# A nanobody against a bacterial phospholipase

The target was a bacterial phospholipase, with this sequence: MINRTTCLIAALLFTTAVNALAQDYNMYEHGSYIHKKDTLPYRILFPEHFDPNQKYPLVFVLHGSGERGNDNKSQLVHGGQLFLQVRYREKFPAIVVFPQCPADGSWSNRVIEKDANGKEKQLFRVGGEPTPAMRMLLGCVDQFLDKPFVDKHRVYIGGLSNGGMGTFEILRRKPDVFAAAFAICGGDNTRNAKIYAQKVPMWIFHGEKDDVVLYQHSLIMVDAIKAAGGHPKFTLYANDGHNSWDDAFAEPDLLPWLFGNSK

The starting binder was this nanobody, numbered sequentially rather than by an antibody scheme: EVQLVESGGGVVQPGGSLRLSCAASGSTISTYIMAWYRQAPGKQRELVALITPSGITSSADSVKGRFTISRVNAKDTVYLQMNSLRPEDTALYYCYMIDVFSLPGPDYWGQGTLVTVSS

All structures and all effects of mutations described here were inferred from computer predictions, not measured.

## The CDR3 loop

The first variant carried D99P in CDR3, where the backbone of D99 made a hydrogen bond to the target's K147. When introduced into the starting binder, D99P was predicted to impair binding severely. P99 only grazed K147. The binder's Y37 also lost its packing on target D51 and its hydrogen bond to target N53, and the binder's I98 left target P148. Proline restricts the backbone, and in this sequence it may have held the loop in a less suitable shape. The starting design remained the parent, the best design so far and the basis for the next variant.

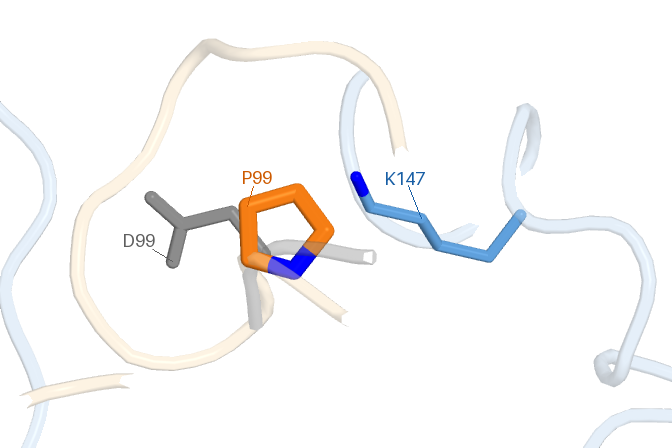
D99P beside target K147, with the old side chain in gray, the new one in orange and the target in blue. Throughout, dashed lines are the polar contacts of just the one model drawn; the text counts only contacts that most of the models share.

F101R replaced a phenylalanine that packed against the target's E29, I44 and F46 and made a backbone-to-backbone hydrogen bond with its S32. Should this mutation be made, the prediction ran, recognition of the target would continue about unaltered. R101 merely brushed target H30, G31, S32 and Y42, while the binder's S54 gained a backbone hydrogen bond to target E29. Giving up the ring at so little cost suggested that its packing had been worth less than it appeared. The parent was kept.

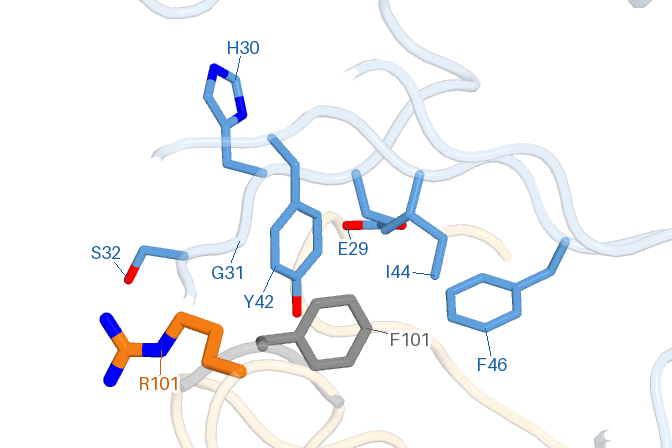
F101R among target E29, H30, G31, S32, Y42, I44 and F46.

Y96S shortened a residue at the base of CDR3 whose ring lay against the target's P52. With Y96S installed, the nanobody was predicted to be a far inferior binder, and the parent stood. The variant could not be placed on the target with confidence, so there were no new contacts to interpret. Aromatic rings pack well against proline, and serine was probably too small and polar to supply that surface.

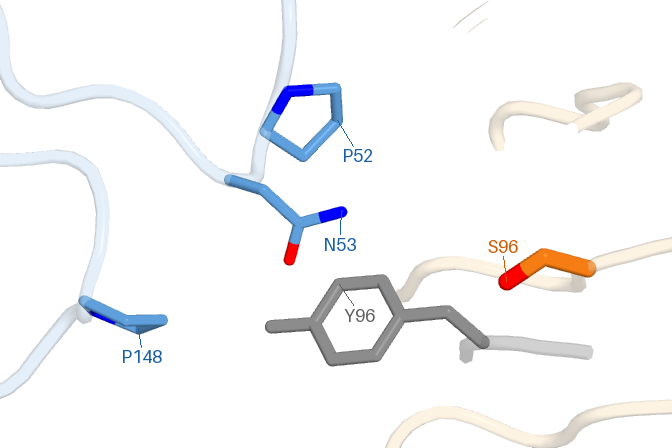
Y96S near target P52, N53 and P148.

F101T put a small, branched side chain in place of the ring that touched target E29, I44 and F46. This mutation improved the predicted affinity, and the variant became the parent. T101 kept the backbone bond to target S32 but none of the ring's packing. The binder's S54 gained a backbone hydrogen bond to target E29, and its P104 settled against target Y33. The Y37 and I98 contacts lost with D99P disappeared here too, so their loss alone did not condemn a design. Threonine favors an extended backbone and may have supported the pairing with the target's strand while taking up little room.

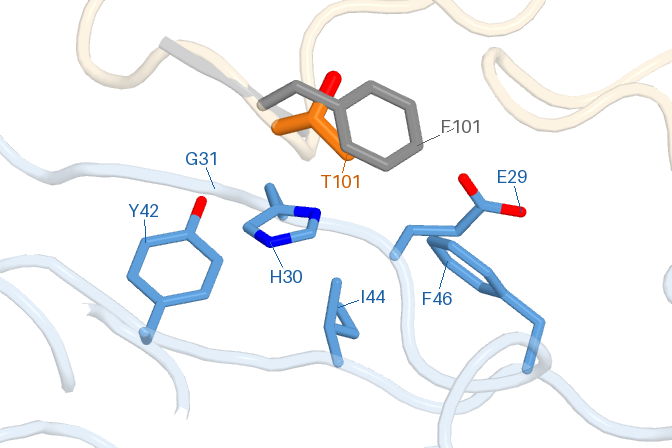
F101T with target E29, H30, G31, Y42, I44 and F46.

T101Y changed the same position again, where threonine's only steady contact was the backbone bond to target S32. Introduced into the new parent, it was predicted to impair binding greatly, and T101 was retained. Y101 preserved that bond and packed on target E29 and F46, but the binder's T52 lost its packing on E29 and S54 lost its backbone bond to it. A likely reading was that a ring here competed with CDR2 for the space around E29. Added contact at one position could be paid for at another.

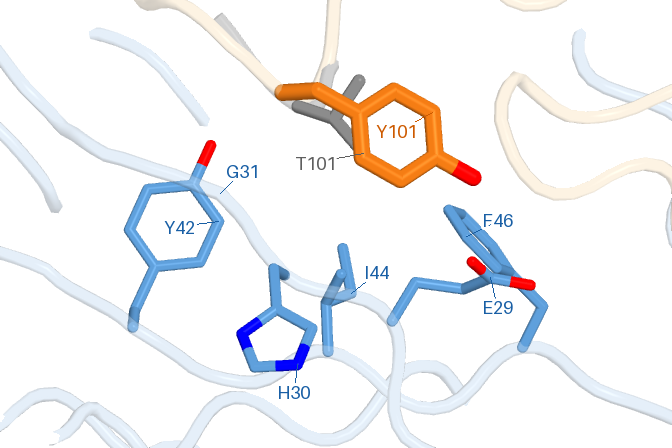
T101Y with target E29, H30, G31, Y42, I44 and F46.

L103K altered a leucine that had two roles. Its backbone was hydrogen-bonded to the backbone of target S32 and I34, and its side chain packed on target Y33, Y42 and F144. Recognition was expected to deteriorate with this mutation, so L103 stayed. K103 made none of those contacts, only a backbone hydrogen bond to target K147, and the binder's P104 left target Y33. Renewed contacts from the binder's Y37, and a new one between its Y96 and target N53, did not compensate. The aromatic patch probably disfavored a charged side chain, and the strand pairing may have depended on leucine sitting there.

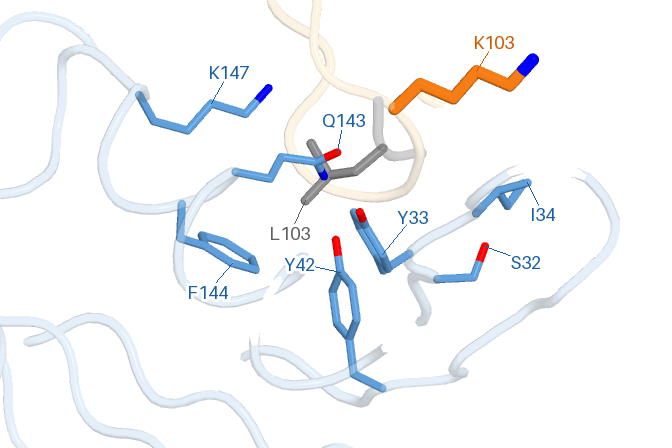
L103K among target S32, Y33, I34, Y42, Q143, F144 and K147.

## CDR2 and CDR1

P53N changed a CDR2 proline that rested against the target's E29. With asparagine installed, the nanobody was predicted to be a roughly equivalent binder, and the mutation was not carried forward. The new side chain hardly reached E29. Elsewhere, the binder's I98 and L103 picked up target P148 and Q143, respectively, while its P104 lost target Y33. These small exchanges may have cancelled out, or the proline's contact may simply have mattered little.

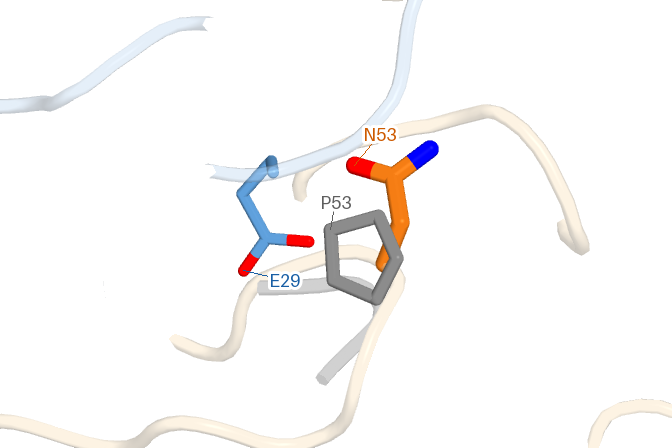
The binder's P53N mutation next to target E29.

L50Y enlarged a CDR2 leucine that packed on the target's F50 and P52. The predicted affinity weakened sharply, leaving the parent in place. No reliable binding arrangement emerged for this variant, so the cause could not be read from contacts. Leucine's compact, nonpolar side chain may have fitted a space that could not take a longer, rigid ring tipped with a hydroxyl.

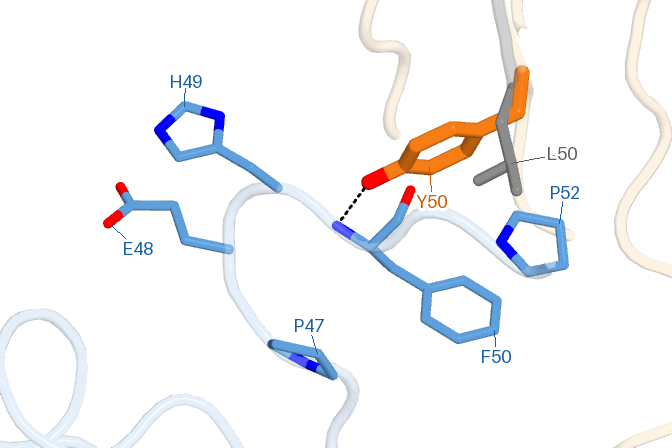
The binder's L50Y mutation near target P47, E48, H49, F50 and P52.

M34L changed a CDR1 methionine that had no consistent contact with the target. When introduced into the parent, it improved predicted binding, and it was carried forward alongside F101T. L34 did not contact the target either. However, the binder's Y37 regained its packing on target D51 and its hydrogen bond to target N53, and its I98 returned to target P148, although its P104 left target Y33. This position usually points into a nanobody's core, so leucine may have adjusted the support beneath the binding surface. The contacts offered no direct explanation.

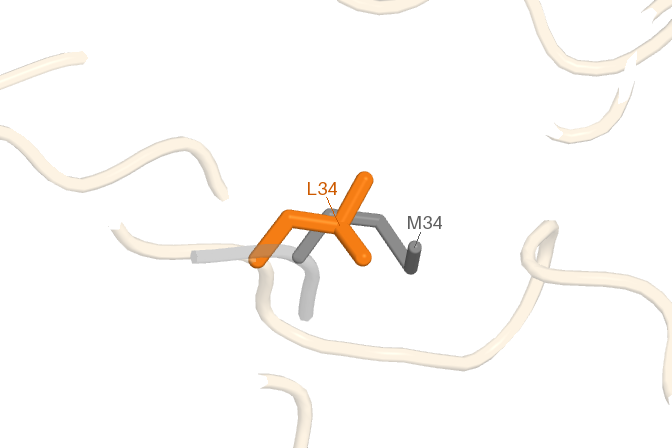
The binder's M34L mutation, with no target residue close enough to be drawn.

I33W affected the neighboring CDR1 position, where isoleucine packed on the target's F46 and F50. The prediction was that recognition would deteriorate markedly should this mutation be made, and I33 was kept. W33 still touched both phenylalanines, but the binder's S54 lost its backbone bond to target E29 and its V100 lost its packing on target K147. Tryptophan reached no new partner, and its bulk probably nudged the adjoining loops out of position.

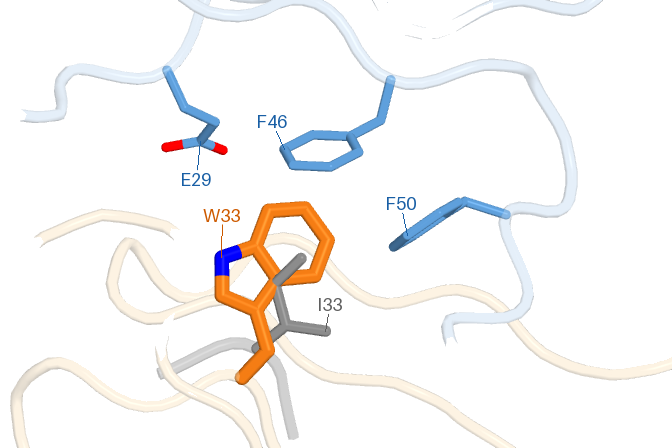
The binder's I33W mutation with target E29, F46 and F50.

## The surface around target F46 and P52

One variant combined L50W and Y96D. In the parent, the binder's L50 packed on target F50 and P52, and its Y96 also packed on P52. With both mutations installed, the nanobody was predicted to be a much poorer binder, and neither was kept. W50 retained leucine's partners and added target F46, whereas D96 made no lasting contact. The binder's L47 gained target P52 and its P104 gained target Y33, but its I33 lost target F50 and its Y37 lost its hold on target D51. Crowding by tryptophan and a negative charge in place of the tyrosine ring were both plausible causes, and this variant could not separate them.

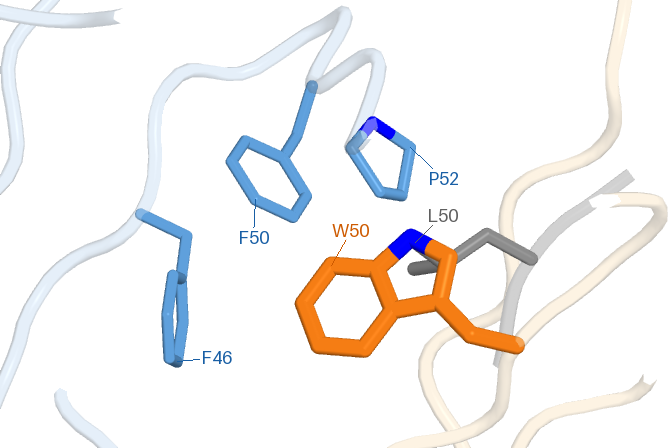
The binder's L50W mutation with target F46, F50 and P52.

V100P replaced a CDR3 valine that packed on the target's F46, K147 and F149 and made a backbone hydrogen bond to its Y42. This mutation greatly weakened the modelled affinity, so valine remained. P100 still packed on F46 and F149, but the K147 contact and the Y42 bond were gone. The binder's T101 and L103 both lost their backbone bonds to target S32, and T101 instead leaned on target G31 and Y42. Proline lacks a backbone NH and limits backbone angles, which probably pulled the following stretch of loop away from its strand pairing.

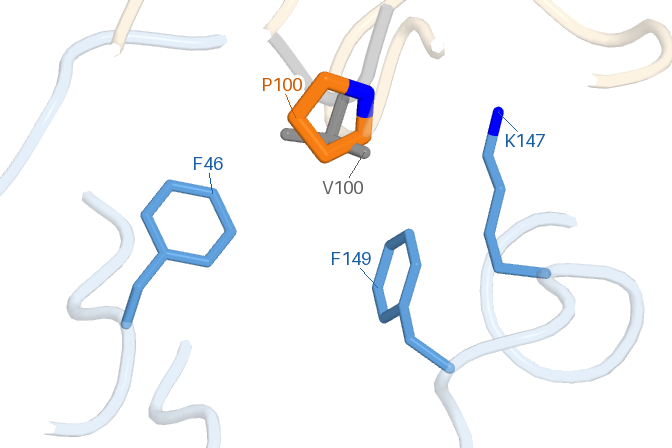
V100P with target F46, K147 and F149.

Y96M and L103W were made together. The binder's Y96 had packed on target P52, while its L103 had paired with the backbone of target S32 and I34 and packed on target Y33, Y42 and F144. Introduced into the parent, the pair was predicted to impair binding severely and was discarded. The variant had no dependable position on the target. Methionine may have been a poor substitute for a flat ring, or tryptophan too large for leucine's site, but neither mutation could be blamed individually.

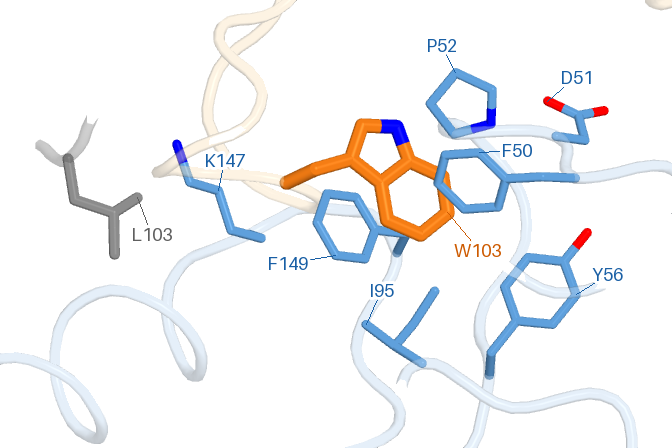
L103W, with the variant laid onto the parent's pose and target F50, D51, P52, Y56, I95, K147 and F149 drawn.

## Around target E29 and K147

Another variant joined S54G in CDR2 with D99P in CDR3. The binder's S54 was hydrogen-bonded to target E29 through both side chain and backbone, and the backbone of its D99 was bonded to target K147. With these mutations, recognition was expected to improve, and the variant became the parent. G54 and P99 each kept the backbone bond, although the serine's side-chain bond was gone and the binder's V100 no longer packed on K147.

D99P alone had been strongly unfavorable in the starting design, where it lost the bond to K147. Here it was accompanied by F101T, M34L and S54G, which may have allowed a loop shape compatible with proline. Glycine may also have let CDR2 settle more easily against E29. Neither new mutation could be credited alone, but the comparison showed that a mutation's predicted cost need not carry over to a different background.

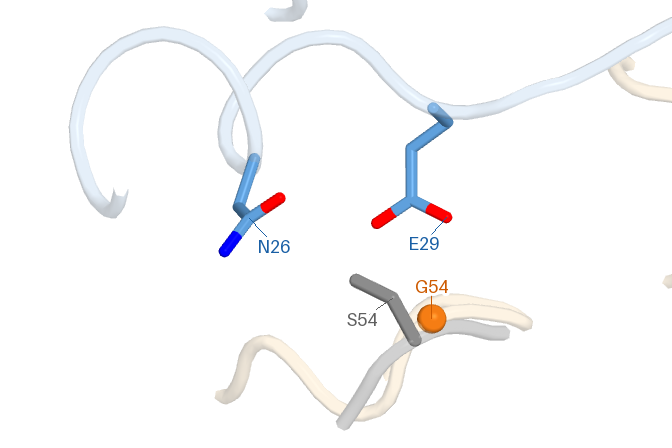
S54G near target N26 and E29.

Y96H was paired with T101S. In this parent, the binder's Y96 packed on target P52, and its T101 packed on target H30 and kept the backbone bond to target S32. With the pair installed, the nanobody was predicted to be a far weaker binder, and the parent was retained. S101 preserved the S32 bond and traded its packing for a hydrogen bond to the backbone of H30. H96 made no stable contact, and the binder's Y37 lost its hold on target D51 and its hydrogen bond to target N53. Position 96 was the likelier culprit, since every variant that changed it fared badly, but a cost from T101S could not be excluded.

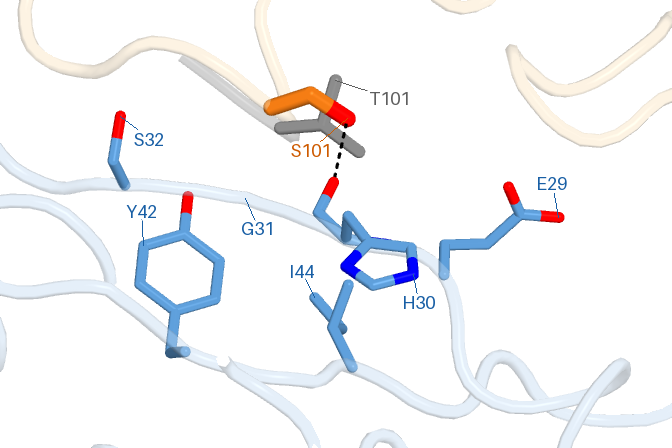
T101S among target E29, H30, G31, S32, Y42 and I44.

## The whole complex

The best design overall carried M34L, S54G, D99P and F101T. It was predicted to bind far better than the starting nanobody, and its interface was modelled with confidence.

Its sequence was: EVQLVESGGGVVQPGGSLRLSCAASGSTISTYILAWYRQAPGKQRELVALITPGGITSSADSVKGRFTISRVNAKDTVYLQMNSLRPEDTALYYCYMIPVTSLPGPDYWGQGTLVTVSS

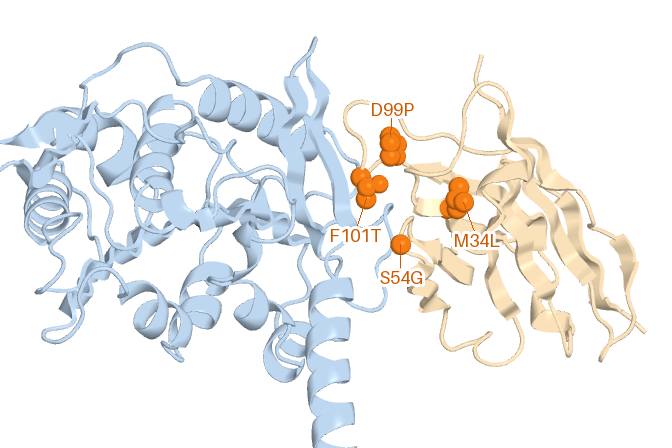
The whole final complex, with the target in pale blue, the binder in pale orange and the side chains that differ from the start as orange spheres.

## What this target wants from a binder

The predictions favored a CDR3 whose backbone paired with the target's strand at S32 and I34, through binder positions 101 and 103. Further backbone bonds ran from binder positions 99 and 105 to target K147, and from 100 to target Y42. Threonine did best at 101, ahead of bulkier residues. Leucine suited 103, against target Y33, Y42 and F144, and valine suited 100, against target F46 and F149.

On the target's surface around F46, F50 and P52, the predictions favored medium-sized aliphatic residues at binder positions 33 and 50, with tyrosine at 96. The binder's I98 packed nearby on target P52, P148 and F149, and its framework residue Y37 was hydrogen-bonded to target D51 and N53, though neither position was varied. The binder's T52 and G54 engaged target E29, while position 53 tolerated asparagine. Leucine was preferred to methionine at binder position 34 despite making no contact, and proline at 99 was favored only in company with the other retained mutations.

The changes to avoid, on these predictions, were large aromatic rings at binder positions 33, 50 and 101, lysine at 103, proline at 100, and loss of the tyrosine at 96.